# Editing a nanobody against a bacterial DUF3848 protein

The surface this nanobody covers is helical, with many acidic side chains interspersed with tyrosines and small polar residues. It belongs to our target, a bacterial DUF3848 domain-containing protein, and the sequence here may be just one domain of it.

Target: MDEKDFLELLISDRMAMHYDRFKKECPPTAEQAAEAEEADRVHELLYRQLTPEQRELLELYEDGVNSGAARENEFYYRAGFRDGINLDRLIKEMKEKR

Starting nanobody: QVQLVESGGGLVQAGGSLRLSCAASRRDFIKLNMAWFRQAPGKEREFVAKIRRYSGRTTYGDSVKGRFTISRDNAEYLVYLQMDSLKPEDTAVYYCAAKEGPAGLEPPERYDYWGQGTQVTVSS

Here is the predicted structure of the unmutated complex.
């Protein structure tokens, strides 16, 4: 396994850990929990009205949205990782702008 | 290729609880949609619960909603099914299933990988 492959494994493992940590370390505020509960309630009401075929379509749609969000999360994780490595350079560049 | 191994099945009295576990053999586990199905003798395989890849959002079959809880541990490649308030009607072989990519609730044919199953028996 070369260094590039090892780095990708590290990033993958760290992101999996962070998904688990988010649930433990970022509990919702009362307002956020209420919003999530209302969204769950609305989803359940809709789901009960749907045919089996429509439920399948909803599940596939939601999976697509979820996968897109995961791609975005990965992009920002990697960007933050790179910025962290280059922090001194980035601070110097910002001081040189105006 | 993913290997799935269920454990935790057994005999329990009605009203009791049981926790099933499913261990996955692949470290990109976070990318897998995971589900539990069950099959009682003489019946078709029935959807029990699903937990989505990444977000961990859950969906439950109507017959188990409010009594069963699916969860996942992405770092350890594990899926759990906590079964509370068990009824004789819950007696079945329980199967862990996984899908690479988009997964619906049914039919079972959409899931790519299956465990060998674990027997759960609920006595009256």
């Amino acid at each position: 396994m070369d260094e590039k492959d090892f780095l990708e494994l590290l990033i993958s493992d760290r992101m999996a850990m962070h998904y688990d940590r988010f649930k433990k370390e970022c509990p919702p505020t009362a307002e956020q929990a209420a919003e999530a509960e209302e969204a769950d309630r609305v989803h359940e009401l809709l789901y009960r009205q749907l045919t089996p075929e429509q439920r399948e379509l909803l599940e596939l749609y939601e999976d697509g949205v979820n996968s897109g969000a995961a791609r975005e999360n990965e992009f920002y994780y990697r960007a933050g990782f790179r910025d962290g490595i280059n922090l001194d350079r980035l601070i110097k560049e910002m001081k040189e702008k105006r | 290729q993913v290997q799935l191994v269920e454990s935790g099945g057994g005999l329990v009295q009605a009203g009791g609880s049981l926790r099933l576990s499913c261990a996955a053999s692949r470290r990109d586990f976070i990318k897998l949609n995971m589900a539990w199905f069950r099959q009682a003798p003489g019946k078709e395989r029935e959807f029990v619960a699903k937990i989505r890849r990444y977000s961990g959002r859950t969906t439950y079959g109507d017959s188990v909603k409010g009594r069963f809880t699916i969860s996942r541990d992405n770092a350890e490649y594990l899926v759990y099914l906590q079964m509370d308030s068990l009824k004789p009607e819950d007696t079945a072989v329980y199967y862990c299933a996984a899908k690479e990519g988009p997964a619906g609730l049914e039919p079972p044919e959409r899931y790519d990988y299956w465990g060998q199953g674990t027997q759960v028996t609920v006595s009256s």

Every structure and binding outcome below is a prediction, with no laboratory measurement behind it. Each round edits the baseline, the best design so far. Residues are numbered sequentially along each chain, not by an antibody scheme.

## Round 1: isoleucine 30 to leucine

In the binder's CDR1 loop, Ile30 rests against target Tyr19. What happens with its isomer, leucine?

Prediction: The modelled interaction gets stronger, and Leu30 enters the baseline. It touches the same tyrosine, while contacts elsewhere both form and break, so the cause is unclear.

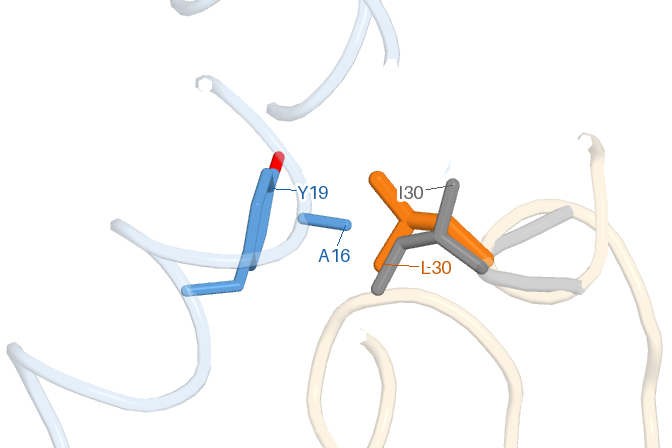
Isoleucine 30 (gray) to leucine (orange), with target Ala16 and Tyr19 in blue. Dashes in these pictures mark polar contacts in a single prediction; the text follows the consensus of the predictions, so the two can differ.

## Round 2: serine 55 to asparagine

Ser55, in CDR2, hydrogen-bonds to target Asn66 and has a backbone hydrogen bond with target Lys23. How does asparagine compare?

Prediction: Asn55 is favored by the calculation and carried forward. It bonds to Asn66 and also lies against it, though the Lys23 bond is absent in this model. The longer amide may fit more snugly, but other contacts change too.

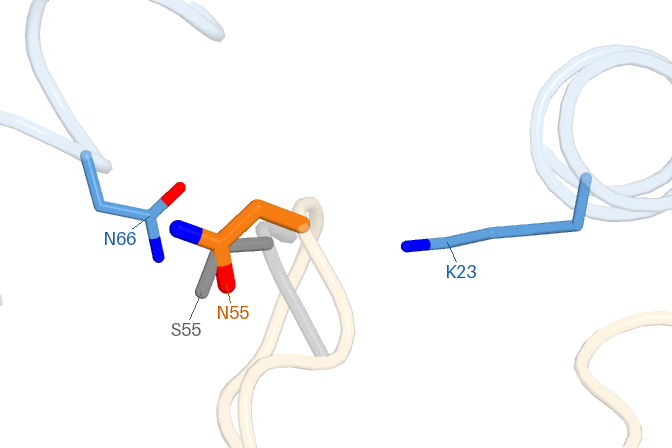
Serine 55 to asparagine, beside target Lys23 and Asn66.

## Round 3: tyrosine 54 to phenylalanine

Tyr54 of CDR2 nestles among target Tyr19, Asn66, Ser67 and Ala70. Does removing its hydroxyl matter?

Prediction: Computed binding is essentially unchanged, and the baseline keeps tyrosine. Phe54 meets the same residues, suggesting that the ring does the work.

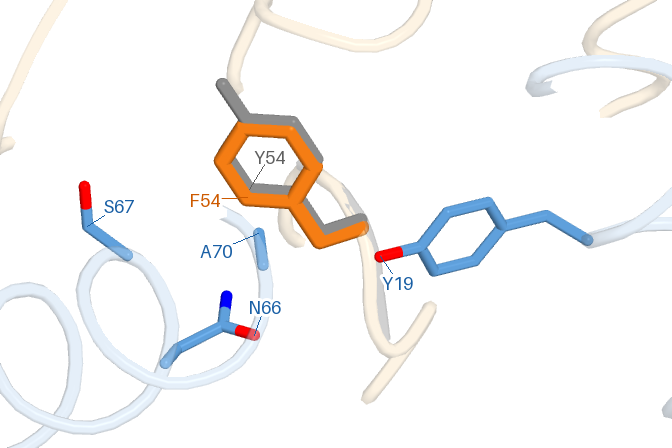
Tyrosine 54 to phenylalanine, among target Tyr19, Asn66, Ser67 and Ala70.

## Round 4: leucine 105 to arginine

In CDR3, Leu105 leans on target Tyr47 and Glu59 and makes a backbone hydrogen bond with target Glu56. What does arginine do here?

Prediction: This design is predicted to bind better and becomes the baseline. Arg105 keeps the Tyr47 contact and trades the others for a salt bridge with target Glu44. Arginine probably suits the spot because its long stem can lie against a ring while its charged tip reaches an acid. Elsewhere, binder Arg53, Asp62 and Pro102 gain contacts with target Ser67, Arg48 and Leu60, respectively.

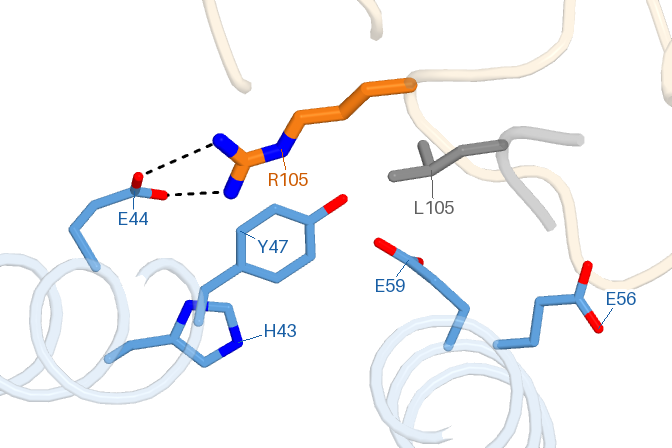
Leucine 105 to arginine, with target His43, Glu44, Tyr47, Glu56 and Glu59.

## Round 5: arginine 110 to phenylalanine

Arg110 of CDR3 forms a salt bridge with target Glu56. What if an aromatic ring takes its place?

Prediction: The edit is computed to be strongly unfavorable and is dropped. Phe110 finds no lasting partner, and the links from binder Asn33 to target Asp63 and from binder Arg52 to target Glu59 lose their hydrogen bond and salt bridge, respectively. The Glu56 bridge may help steady the wider interface.

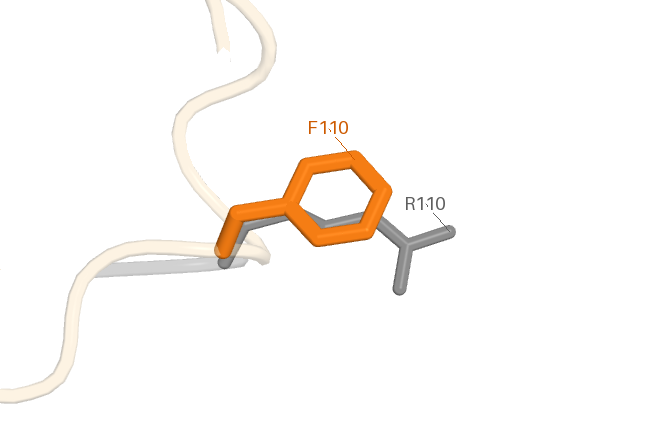
Arginine 110 to phenylalanine, with the old binder overlaid on the new pose and no target residue near enough to draw.

## Round 6: proline 102 to isoleucine

Pro102, also in CDR3, sits against target Leu60 and Asp63. How does a branched side chain fare?

Prediction: Isoleucine is inferior by the score, so proline stays. Ile102 touches Leu60 but not Asp63, and binder Arg53 loses its hydrogen bond to target Ser67. Proline's rigid ring may hold the loop in a better-fitting shape.

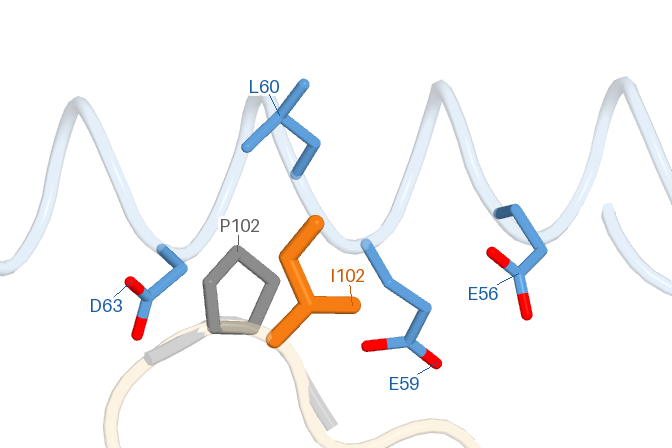
Proline 102 to isoleucine, near target Glu56, Glu59, Leu60 and Asp63.

## Round 7: asparagine 33 to aspartate

Asn33 in CDR1 hydrogen-bonds to target Asp63. What follows when its amide becomes a similarly shaped acid?

Prediction: The modelled interaction gets weaker, and Asn33 remains. Asp33 places a negative charge beside Asp63, probably exchanging a hydrogen bond for repulsion.

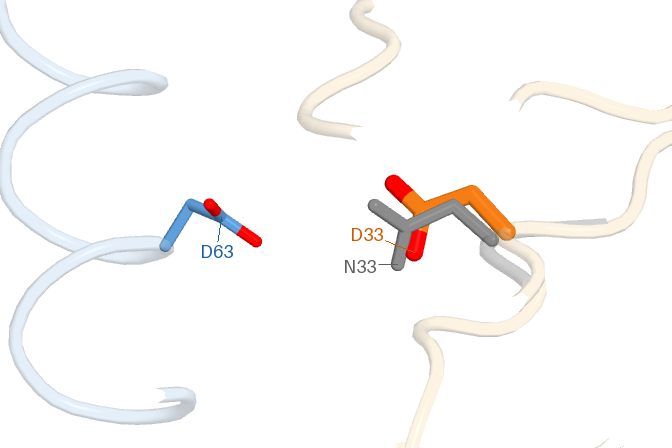
Asparagine 33 to aspartate, next to target Asp63.

## Round 8: arginine 105 to glutamate

Binder Arg105 pairs with target Glu44 and rests on target Tyr47. What does reversing its charge do?

Prediction: The calculation heavily disfavors glutamate, leaving the baseline as it is. Glu105 makes no stable contact, plausibly because nearby target acids repel it. The bond between binder Asn33 and target Asp63 also disappears.

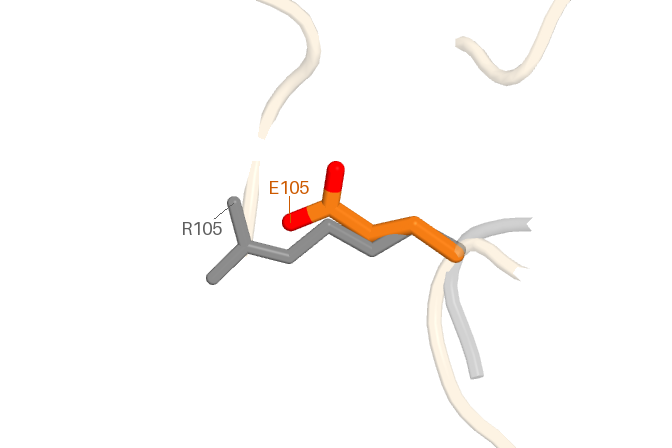
Arginine 105 to glutamate, with the old binder overlaid on the new pose and no target residue within drawing range.

## Round 9: glycine 56 to histidine

Gly56 of CDR2 only grazes target Lys23. What happens when it gains a histidine side chain?

Prediction: The variant is predicted to bind far worse and is set aside. His56 reaches target Tyr19, but binder Asn33, Arg52 and Arg53 lose polar links to the target. The loop may need glycine's small size or backbone freedom.

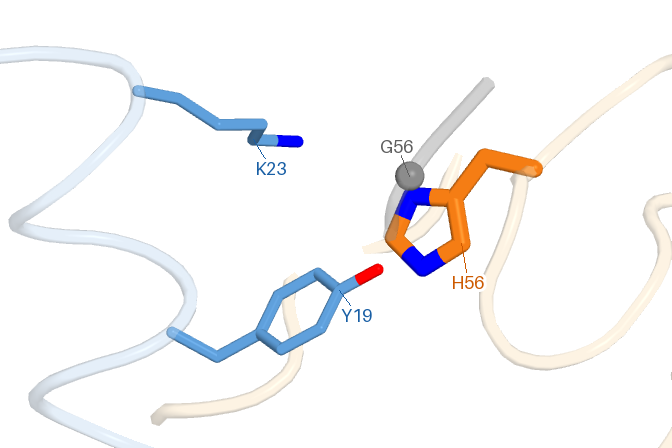
Glycine 56 to histidine, with target Tyr19 and Lys23.

## Round 10: tyrosine 54 to phenylalanine

Binder Tyr54 still contacts target Tyr19, Asn66, Ser67 and Ala70. Does phenylalanine behave differently now that the baseline carries Arg105?

Prediction: The two are again about level by the score, and Tyr54 stays. The packing partners are identical, so the hydroxyl looks dispensable in both backgrounds.

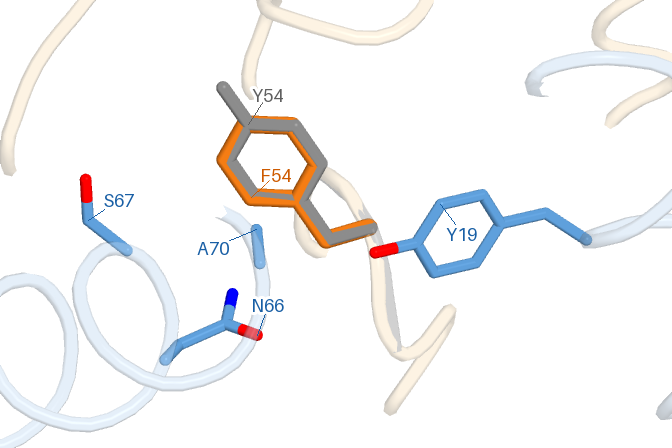
Tyrosine 54 to phenylalanine, beside target Tyr19, Asn66, Ser67 and Ala70.

## Round 11: leucine 30 to phenylalanine

Binder Leu30 touches target Tyr19. What does a larger, aromatic side chain change?

Prediction: The edit is computed to be roughly neutral, so Leu30 is retained. Phe30 spreads across target Ser12, Met15, Ala16 and Tyr19, a reminder that broader contact need not improve predicted binding.

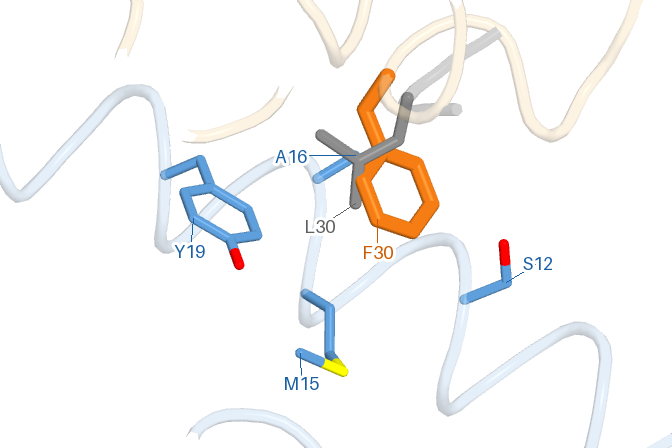
Leucine 30 to phenylalanine, with target Ser12, Met15, Ala16 and Tyr19.

## Round 12: tyrosine 54 to arginine

The ring of binder Tyr54 lies against target Tyr19, Asn66, Ser67 and Ala70. How does a positive side chain fare on this part of an acidic target?

Prediction: The modelled interaction gets much weaker, and tyrosine keeps its place. Arg54 touches target Tyr19, Ala69 and Ala70, but the nanobody shifts, and target Asp63 pairs with binder Lys50 and Arg52 instead of Arg53. This uncharged patch seems to prefer a flat ring.

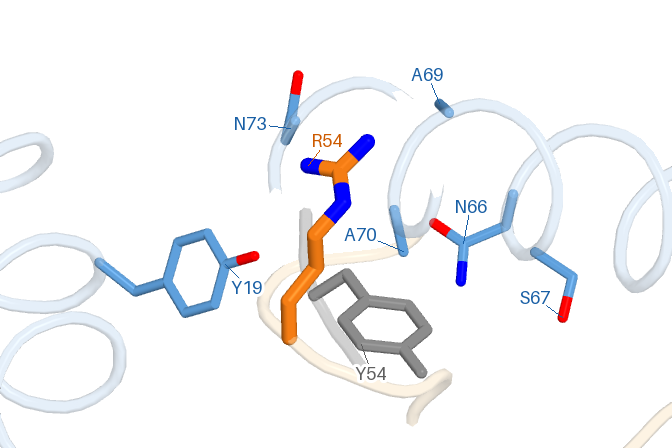
Tyrosine 54 to arginine, among target Tyr19, Asn66, Ser67, Ala69, Ala70 and Asn73.

## Round 13: arginine 105 to serine

Binder Arg105 spans target Glu44 and Tyr47. What about a small, neutral serine?

Prediction: Serine is disfavored by the calculation and is not adopted. It hydrogen-bonds to target Glu56 but loses arginine's partners, along with the contacts gained elsewhere in round 4. It probably lacks both the reach and the charge.

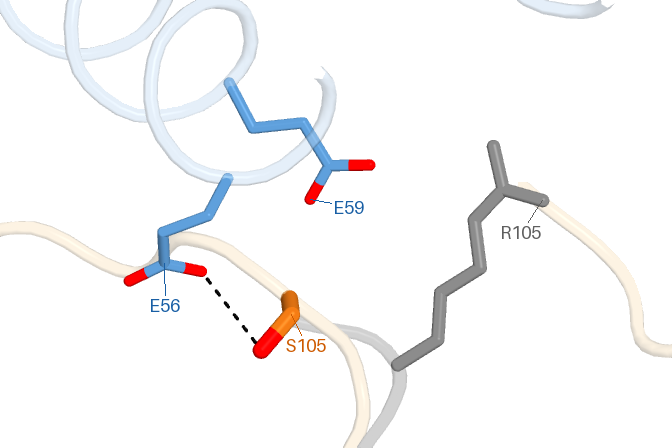
Arginine 105 to serine, near target Glu56 and Glu59, with the old binder overlaid on the new pose.

## Round 14: leucine 30 to isoleucine

Binder Leu30 rests on target Tyr19. What happens if the original isoleucine returns?

Prediction: Modelled binding hardly moves, and the baseline keeps leucine. Ile30 touches the same tyrosine. Leucine's earlier advantage may depend on the surrounding sequence or reflect variation in the calculation.

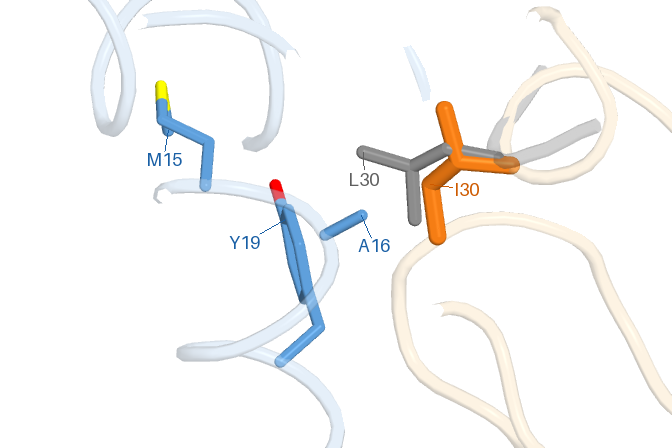
Leucine 30 to isoleucine, with target Met15, Ala16 and Tyr19.

## Round 15: arginine 110 to aspartate

Binder Arg110 pairs with target Glu56. How does a short acid compare?

Prediction: Aspartate is far inferior by the score, so Arg110 stays. Asp110 has no persistent target contact, and binder Asn33, Arg52 and Arg53 lose polar links. Since neutral phenylalanine fares similarly, the missing arginine is a likelier explanation than repulsion alone.

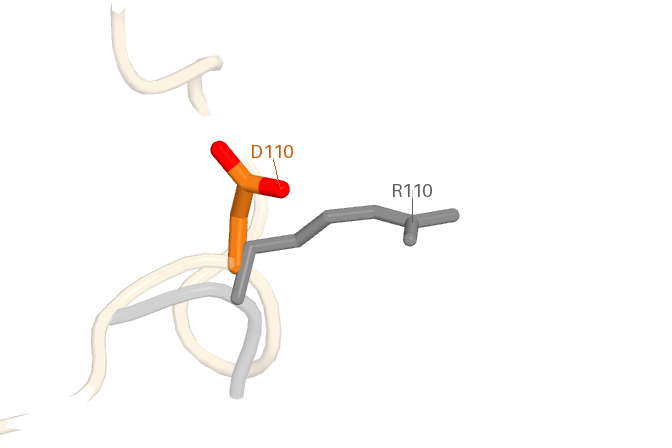
Arginine 110 to aspartate, with the old binder overlaid on the new pose and no target residue close enough to show.

## Round 16: asparagine 55 to serine

Binder Asn55 lies against target Asn66 and hydrogen-bonds to it, and in this baseline it also has a backbone bond with target Lys23. What does restoring serine do?

Prediction: The design is predicted to bind about as well, and Asn55 remains. Ser55 merely brushes Asn66, so asparagine's extra contacts appear unnecessary in this background.

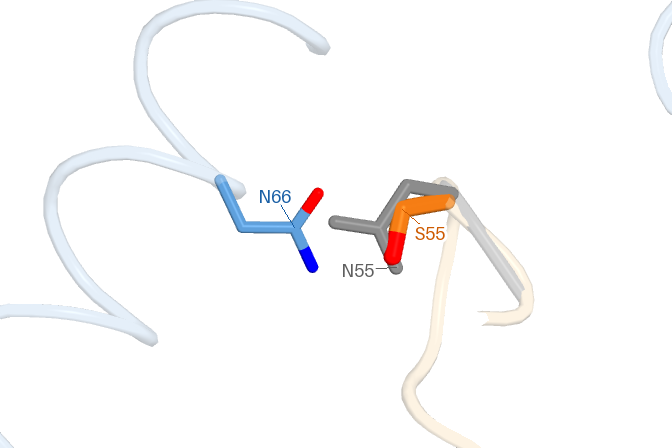
Asparagine 55 to serine, beside target Asn66.

## What this target wants from a binder

The best design combines isoleucine 30 to leucine, serine 55 to asparagine and leucine 105 to arginine. It is predicted to bind far better than the start, with a confidently modelled interface.

Final nanobody: QVQLVESGGGLVQAGGSLRLSCAASRRDFLKLNMAWFRQAPGKEREFVAKIRRYNGRTTYGDSVKGRFTISRDNAEYLVYLQMDSLKPEDTAVYYCAAKEGPAGREPPERYDYWGQGTQVTVSS

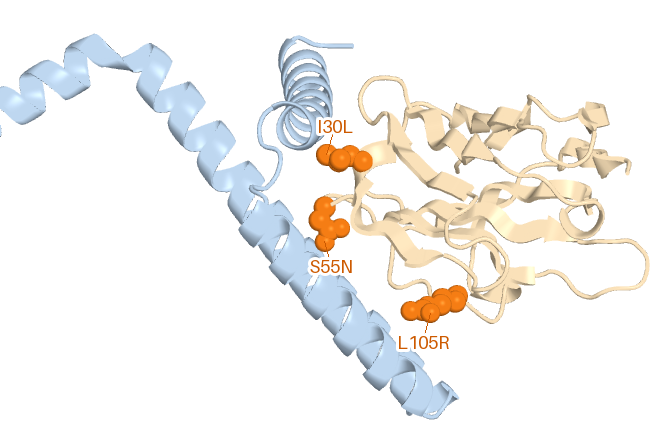
The final complex, with the target pale blue, the binder pale orange and the side chains that differ from the start as orange spheres.

The predictions favor long, positive side chains placed opposite target acids. In CDR3, Arg105 meets target Glu44 and Tyr47, and Arg110 meets target Glu56. In CDR2, Lys50 and Arg52 pair with target Glu59, Arg53 with target Asp63 and Arg57 with target Asp40, although no edit tests them. Framework Asn74 and Ala75, which bond to target Asp20, are likewise untested.

The calculations also favor an aromatic ring at binder position 54, a neutral hydrogen-bond donor at 33, proline at 102 and glycine at 56. Other sites are more forgiving: in the final background, position 30 accepts leucine, isoleucine or phenylalanine, and 55 accepts asparagine or serine.

The predictions argue against acids at binder positions 33, 105 and 110, against giving up either of those CDR3 arginines, and against a bulky histidine at 56. They also disfavor arginine at 54: even on an acidic target, positive charge seems to help only where it can reach a partner.